Interviewer: The target is ribonuclease VapC from Myxococcales: MTVASTQLLLDTNILVHIFRGRTAAAVLERKYQFGQRSPRPAISVVSKGEILSLALQFGWGTDKVTRVEDTLARMPTVDISSRVVHDAYARLDHASTTQGITMGKNDLWIAASALVVDATLLTMDDDFGHLVPQGLRLERVQEAALRSEP

The starting nanobody, numbered sequentially, is: QVQLVESGGGSVQAGGSLRLSCAASGRTDIIIAMAWFRQAPGKERENVAVIHTVNGITYYAESVKGRFTISRDNAKNTVYLQMNSLKPEDTAVYYCAAKSVFSRGPYGEEAYDYWGQGTQVTVSS

Designer: All structures and binding effects here are computed predictions, not experimental measurements.

Interviewer: Does the nanobody swap p.Lys99Ser damage binding to the target?

Designer: It does; predicted binding suffers. Lys99, in the binder's CDR3 loop, forms a salt bridge with target Asp118. Serine is short and uncharged, so losing that pairing is the likely cost, though the variant has no reliable pose to confirm it. The starting design remains the baseline.

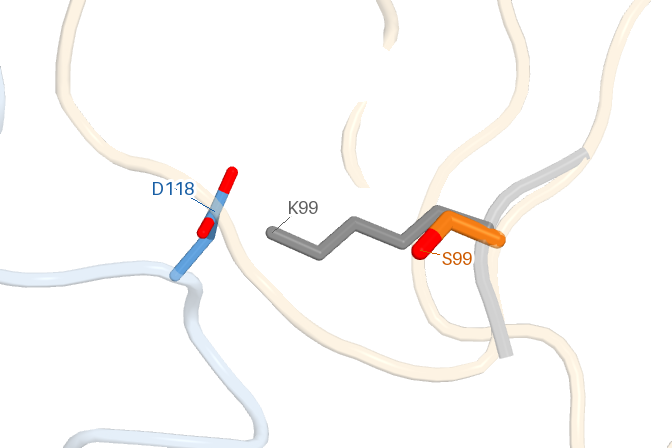
The p.Lys99Ser swap is overlaid on the earlier pose, with the old side chain gray, the new one orange and target Asp118 blue. Throughout, dashed lines are the polar contacts of just the one model drawn; some don't hold up in repeat predictions, and the text doesn't count them.

Interviewer: Suppose p.His52Asn and p.Pro106Ile are present. Is this a poorer binder?

Designer: No, it is predicted to be a better one. In CDR2, His52 hydrogen-bonds to target Asp118, whereas Asn52 bonds to the backbone of target Val116 and rests against Val117. In CDR3, Pro106 has no steady contact, but Ile106 lies against target Gly135 and Arg137, and its backbone bonds to that arginine. Either swap could explain the gain, and both enter the baseline.

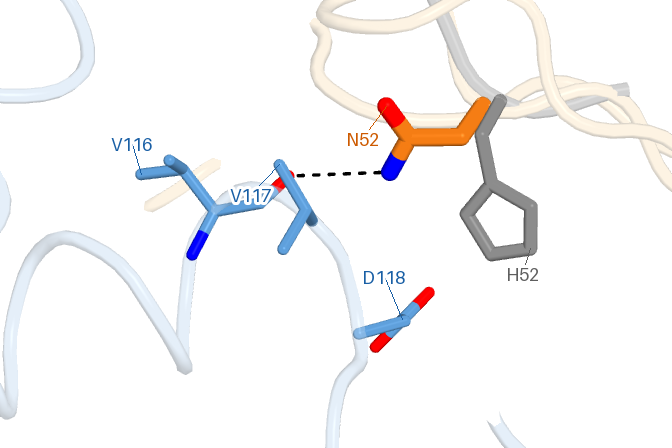
The p.His52Asn swap is shown with target Val116, Val117 and Asp118.

Interviewer: How do p.Asp29Gly and p.Asn52Asp change affinity?

Designer: They are expected to lower it sharply. Binder Asp29, in CDR1, only grazes target Val84, while Asn52 has that bond to the target backbone. No dependable pose emerges. Aspartate's side chain cannot donate the hydrogen bond and brings negative charge near target Asp118, which may be the trouble, although glycine could also loosen CDR1.

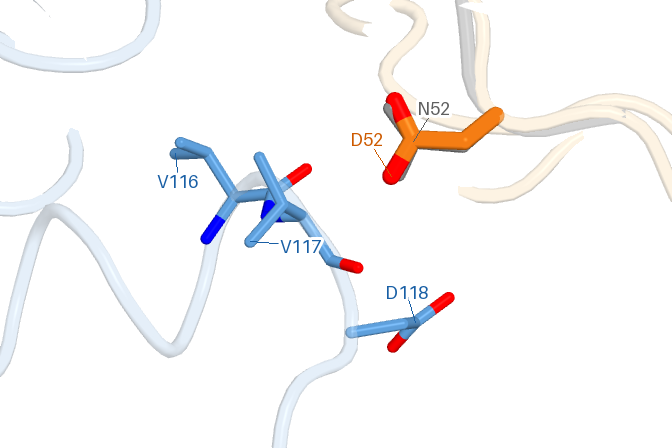
The p.Asn52Asp swap is overlaid on the earlier pose beside target Val116, Val117 and Asp118.

Interviewer: Is the design with p.Ile30Met and p.Ile32Leu worse at binding than the baseline?

Designer: Yes, far worse in the prediction. Binder Ile30 just brushes target Val84 and Asp87, while Ile32 sits against target Val84 and Val116. Both replacements are hydrophobic, yet the design cannot be placed with confidence. Side-chain shape may matter here, but the two effects cannot be separated.

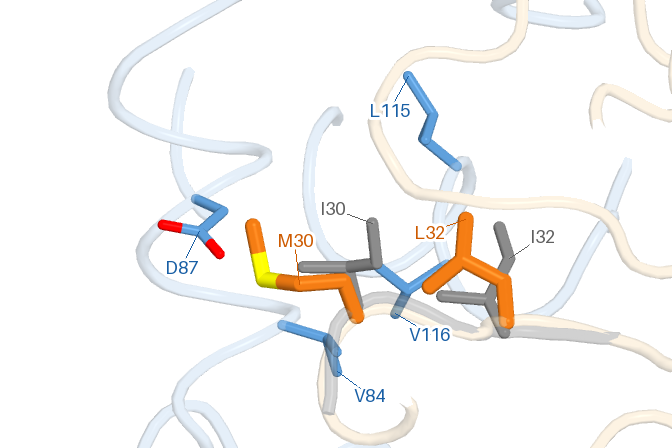
The p.Ile32Leu and p.Ile30Met swaps are overlaid on the earlier pose near target Val84, Asp87, Leu115 and Val116.

Interviewer: True or false: p.Asn55Arg with p.Ile57Ser strengthens binding.

Designer: False; modelled binding gets much weaker. Binder Asn55 hydrogen-bonds to target Gln7 and touches Val117, and binder Ile57 leans on target Pro39. The new contacts are uncertain. Arginine may be too bulky for its site, and serine offers little nonpolar surface to a proline ring.

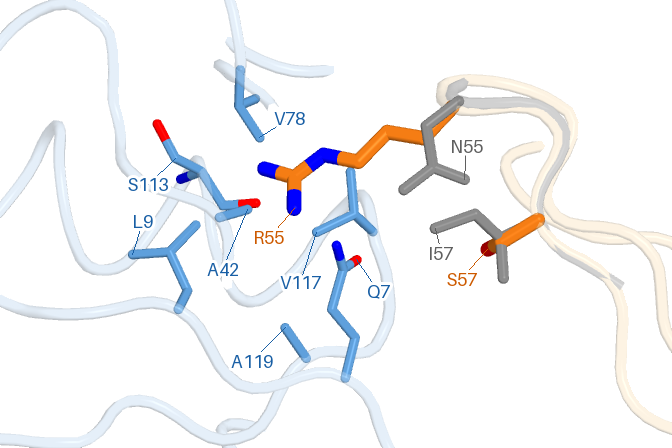
The p.Asn55Arg and p.Ile57Ser swaps are overlaid on the earlier pose among target residues including Gln7 and Val117.

Interviewer: Assess whether p.Phe102Tyr damages binding.

Designer: It does; predicted binding suffers badly. In the baseline, Phe102 of CDR3 rests against target Asp87. Tyrosine adds only a hydroxyl, yet no convincing pose results. The contacts don't explain so large a loss.

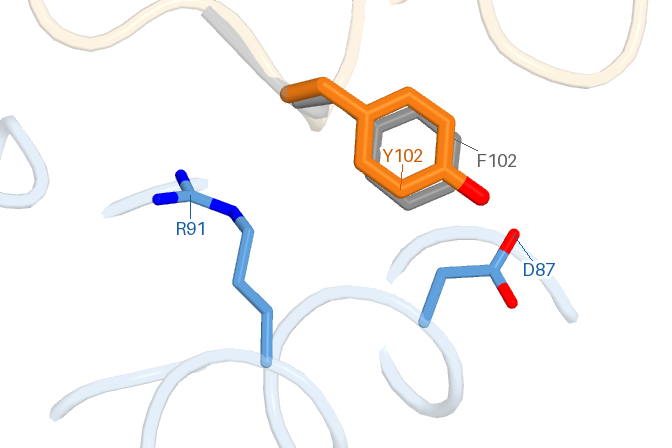
The p.Phe102Tyr swap is overlaid on the earlier pose beside target Asp87 and Arg91.

Interviewer: Suppose the binder carries p.Val54Met and p.Arg104Val. Does it bind more poorly?

Designer: Yes, much more poorly, by the prediction. Binder Val54 fits against target Val116 and Val117, and binder Arg104 sits near the like-charged target Arg91. Removing that repulsion sounds helpful, but the design has no trustworthy pose. The longer methionine might crowd the target's valines, or valine at 104 might alter the CDR3 loop.

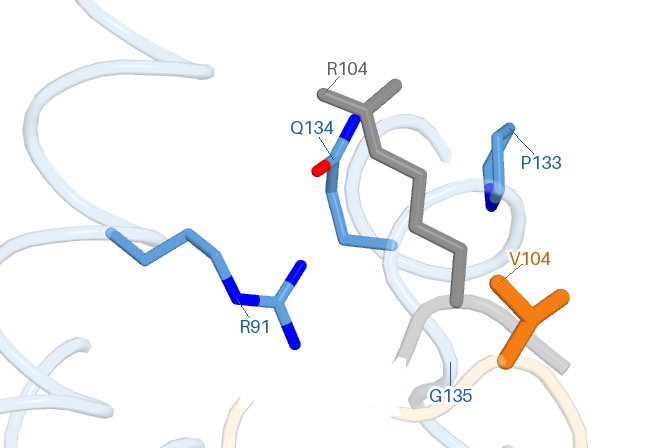
The p.Arg104Val swap is overlaid on the earlier pose near target Arg91, Pro133, Gln134 and Gly135.

Interviewer: How does p.Asn52Ile change affinity?

Designer: The prediction is a steep drop. Binder Asn52 bonds to the backbone of target Val116 and touches Val117; with isoleucine, the placement becomes uncertain. Isoleucine, like aspartate, lacks a side-chain hydrogen-bond donor, which suggests that this position needs one despite its hydrophobic neighbours.

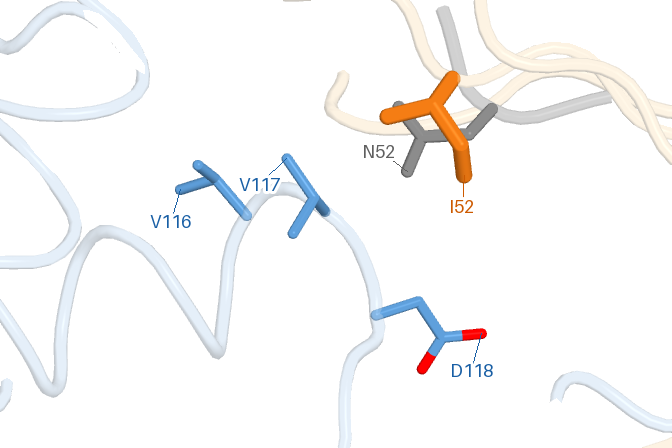
The p.Asn52Ile swap is shown with target Val116, Val117 and Asp118.

Interviewer: Is the design with p.Lys99Arg and p.Phe102Tyr worse than the baseline?

Designer: No, it is predicted to bind better, and both swaps are carried forward. Binder Arg99 keeps the salt bridge with target Asp118 and adds a hydrogen bond to the backbone of Gly135, despite approaching the target's positive Arg137. The binder's ring at 102 shifts from target Asp87 to Arg91. Since tyrosine alone does badly, arginine makes the difference between those two designs, perhaps because its broad charged tip can reach two partners. Whether tyrosine helps alongside it is unknown.

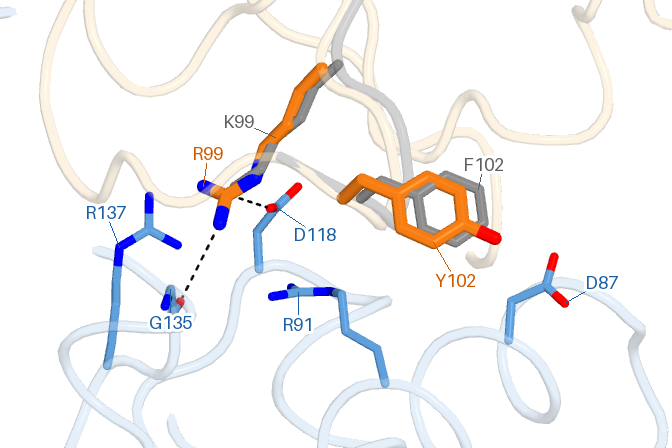
The p.Lys99Arg and p.Phe102Tyr swaps are shown with target Asp87, Arg91, Asp118, Gly135 and Arg137.

Interviewer: True or false: p.Arg99Lys with p.Ser103Asn strengthens binding.

Designer: False; computed binding is far weaker. Binder Arg99 engages target Asp118 and Gly135, while Ser103 only skims target Arg91, Gln134 and Gly135. The variant's pose is unresolved. It recreates the unfavorable pairing of Lys99 with Tyr102, which could be enough, though Asn103 may contribute.

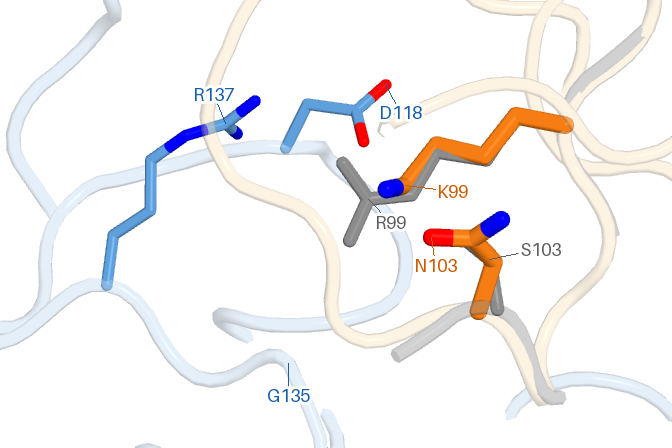
The p.Arg99Lys and p.Ser103Asn swaps are overlaid on the earlier pose near target Asp118, Gly135 and Arg137.

Interviewer: Does p.Arg104Lys damage binding?

Designer: It doesn't; predicted binding improves, and the swap joins the baseline. Binder Arg104 lies close to target Arg91, whereas Lys104 settles against target Gln134. The charge is unchanged, so the benefit plausibly comes from placing it with less repulsion while gaining a contact.

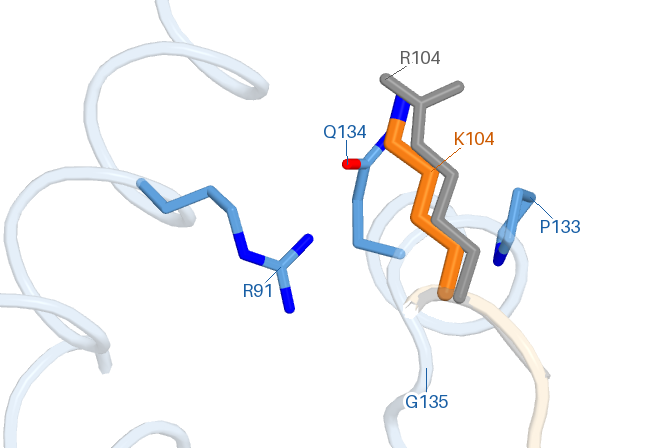
The p.Arg104Lys swap is shown with target Arg91, Pro133, Gln134 and Gly135.

Interviewer: Suppose p.Asn52Ile and p.Tyr59Phe come together. Is the binder poorer?

Designer: Yes, it is expected to be far poorer. In this baseline, Asn52 hydrogen-bonds to both target Asp118 and the Val116 backbone, and binder Tyr59 bonds to target Ser5. Ile52 touches target Val117 and Asp118, and Phe59 touches target Met1, Ser5, Thr6, Gln7 and Pro39, but those hydrogen bonds vanish. Binder Ile32, Asn55 and Val101 also lose some packing. The new nonpolar contacts apparently cannot make up for this.

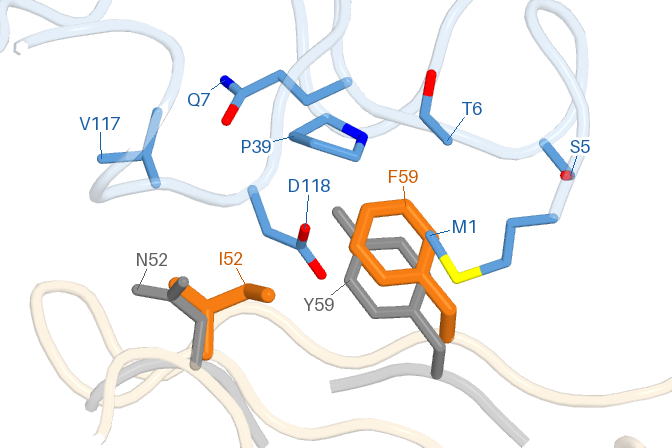
The p.Tyr59Phe and p.Asn52Ile swaps are shown with target residues including Ser5, Pro39, Val117 and Asp118.

Interviewer: What do p.Ser103Asp and p.Lys104Leu do to affinity?

Designer: They lower predicted affinity greatly. The backbone of binder Ser103 now bonds to target Arg91, and Lys104 meets target Gln134. An aspartate might seem a natural partner for that arginine, but no credible pose supports the idea. Either swap could disturb the loop, and leucine may suit these polar surroundings poorly.

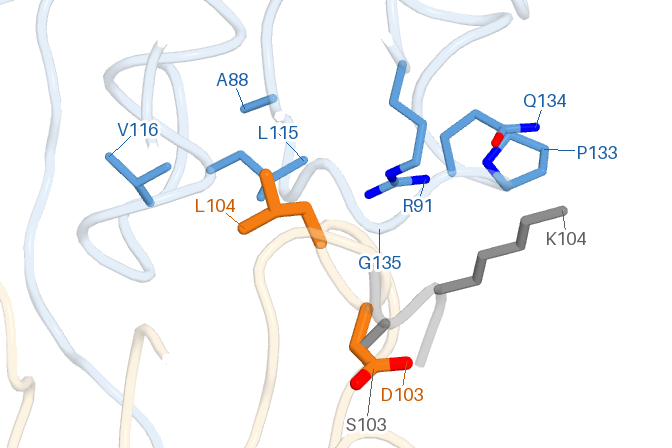
The p.Lys104Leu and p.Ser103Asp swaps are overlaid on the earlier pose among target residues including Arg91 and Gln134.

Interviewer: Is the design with p.Ile32Gly and p.Tyr102Arg worse at binding than the baseline?

Designer: Yes, much worse as modelled. Binder Ile32 covers target Val84 and Val116, and Tyr102 lies against target Asp87 and Arg91. With no firm pose I can only infer causes: glycine removes the hydrophobic side chain, and arginine puts a positive charge near target Arg91.

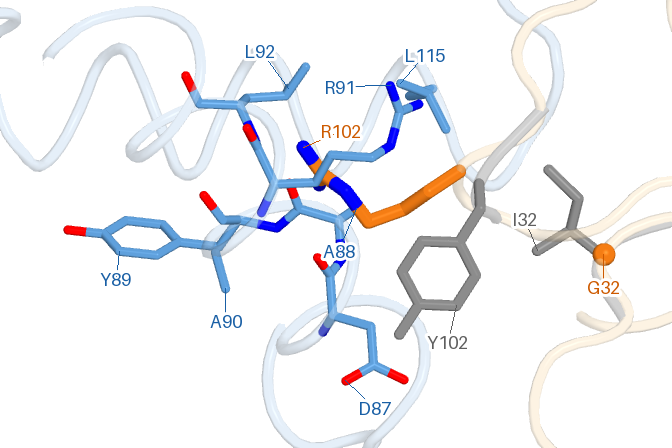
The p.Tyr102Arg and p.Ile32Gly swaps are overlaid on the earlier pose among target residues including Asp87, Arg91 and Leu115.

Interviewer: True or false: p.Tyr59Thr with p.Gly108Gln strengthens binding.

Designer: False; predicted binding weakens greatly. Binder Tyr59 touches and bonds to target Ser5, whereas Thr59 has no lasting contact, presumably being too short. Binder position 108 has none with either residue, though replacing glycine could reshape CDR3. Elsewhere, binder Asn52 gains a bond to the backbone of target Val117, while Ile32 loses touch with target Val84.

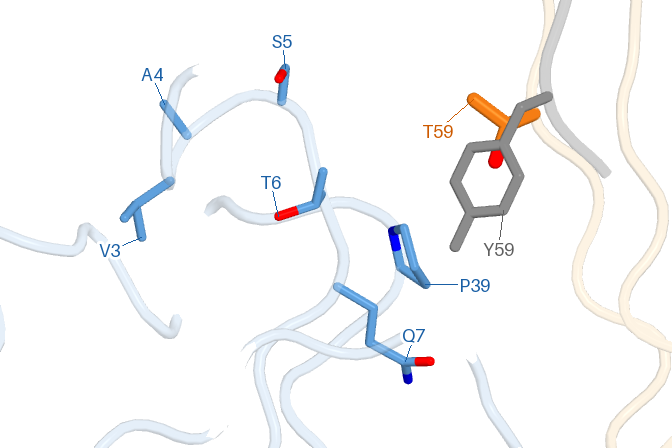
The p.Tyr59Thr swap is shown with target Val3 through Gln7 and Pro39.

Interviewer: Assess whether p.Asn52Leu with p.Lys104Arg damages binding.

Designer: It does, severely, in the prediction. Leucine cannot reproduce the bonds from binder Asn52 to target Val116 and Asp118, and Arg104 undoes the favorable swap that brings lysine against target Gln134. Both probably contribute, but the resulting pose is too uncertain to read.

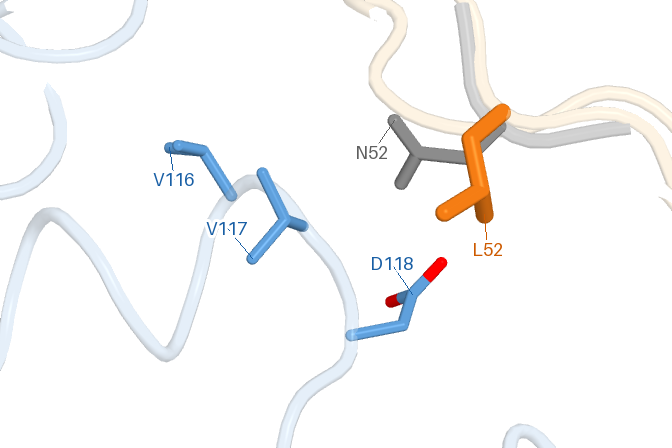
The p.Asn52Leu swap is overlaid on the earlier pose beside target Val116, Val117 and Asp118.

Interviewer: Suppose p.Asn55Gly and p.Tyr59Phe are present. Is this a poorer binder?

Designer: Yes, a far poorer one is predicted. Binder Asn55 rests on target Val117, and Tyr59 bonds to target Ser5. The swaps remove the side chain of one and the hydroxyl of the other, and no clear placement remains. Glycine may also make CDR2 too flexible.

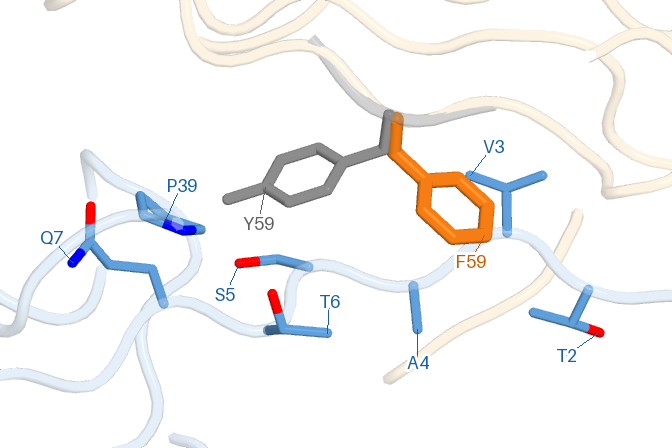
The p.Tyr59Phe swap is overlaid on the earlier pose near target Thr2 through Gln7 and Pro39.

Interviewer: How does p.Tyr59Phe alone change affinity?

Designer: It is expected to lower it. Binder Phe59 lies against target Ser5, Thr6 and Pro39 but loses tyrosine's hydrogen bond to Ser5, so the hydroxyl appears useful. The drop is smaller than when p.Asn52Ile or p.Asn55Gly accompanies it, suggesting that each of those adds harm.

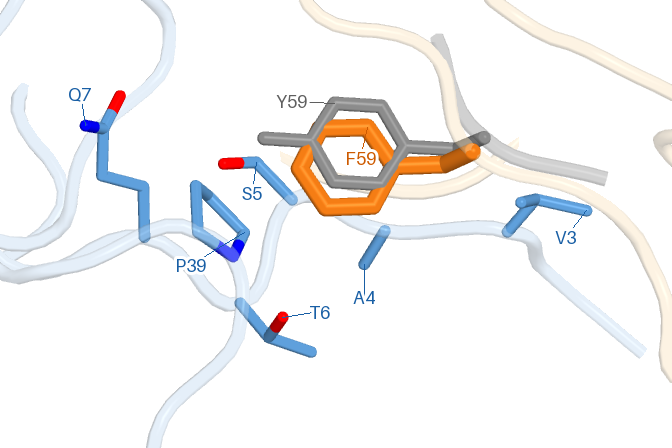
The p.Tyr59Phe swap is shown with target Val3 through Gln7 and Pro39.

Interviewer: Which design is best overall?

Designer: The one carrying p.His52Asn, p.Lys99Arg, p.Phe102Tyr, p.Arg104Lys and p.Pro106Ile. It is predicted to bind far better than the start, with moderate confidence in its interface. Its sequence is: QVQLVESGGGSVQAGGSLRLSCAASGRTDIIIAMAWFRQAPGKERENVAVINTVNGITYYAESVKGRFTISRDNAKNTVYLQMNSLKPEDTAVYYCAARSVYSKGIYGEEAYDYWGQGTQVTVSS

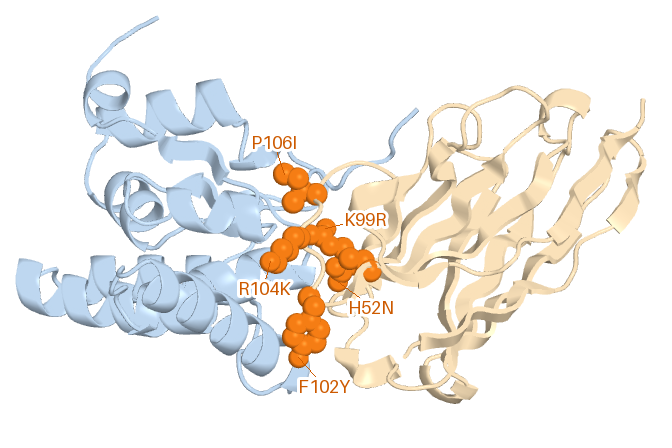
The whole final complex shows the target in pale blue and the binder in pale orange, with side chains that differ from the start as orange spheres.

Interviewer: What does this target want from a binder?

Designer: The predictions favor polar partners around target Asp118: arginine at binder position 99 for the salt bridge, and asparagine at 52, which also reaches the target's Val116 backbone. Around them they favor keeping branched hydrophobic side chains, with binder Ile32 and Val54 on the target's Val84, Val116 and Val117, and binder Ile57 on target Pro39. Binder Asn55 is best retained, as is Tyr59, with its hydroxyl for target Ser5.

In CDR3, the favored arrangement has Val101, Tyr102 and Ser103 along the target helix bearing Arg91, Lys104 against target Gln134, and Ile106 against target Gly135 and Arg137.

The predictions argue against isoleucine at binder position 52, serine at 99, phenylalanine at 59, and Tyr102 paired with Lys99. Aspartate or leucine at 52, hydrophobic residues at 104 and replacements for Ile32 also look risky, although that evidence comes only from paired swaps.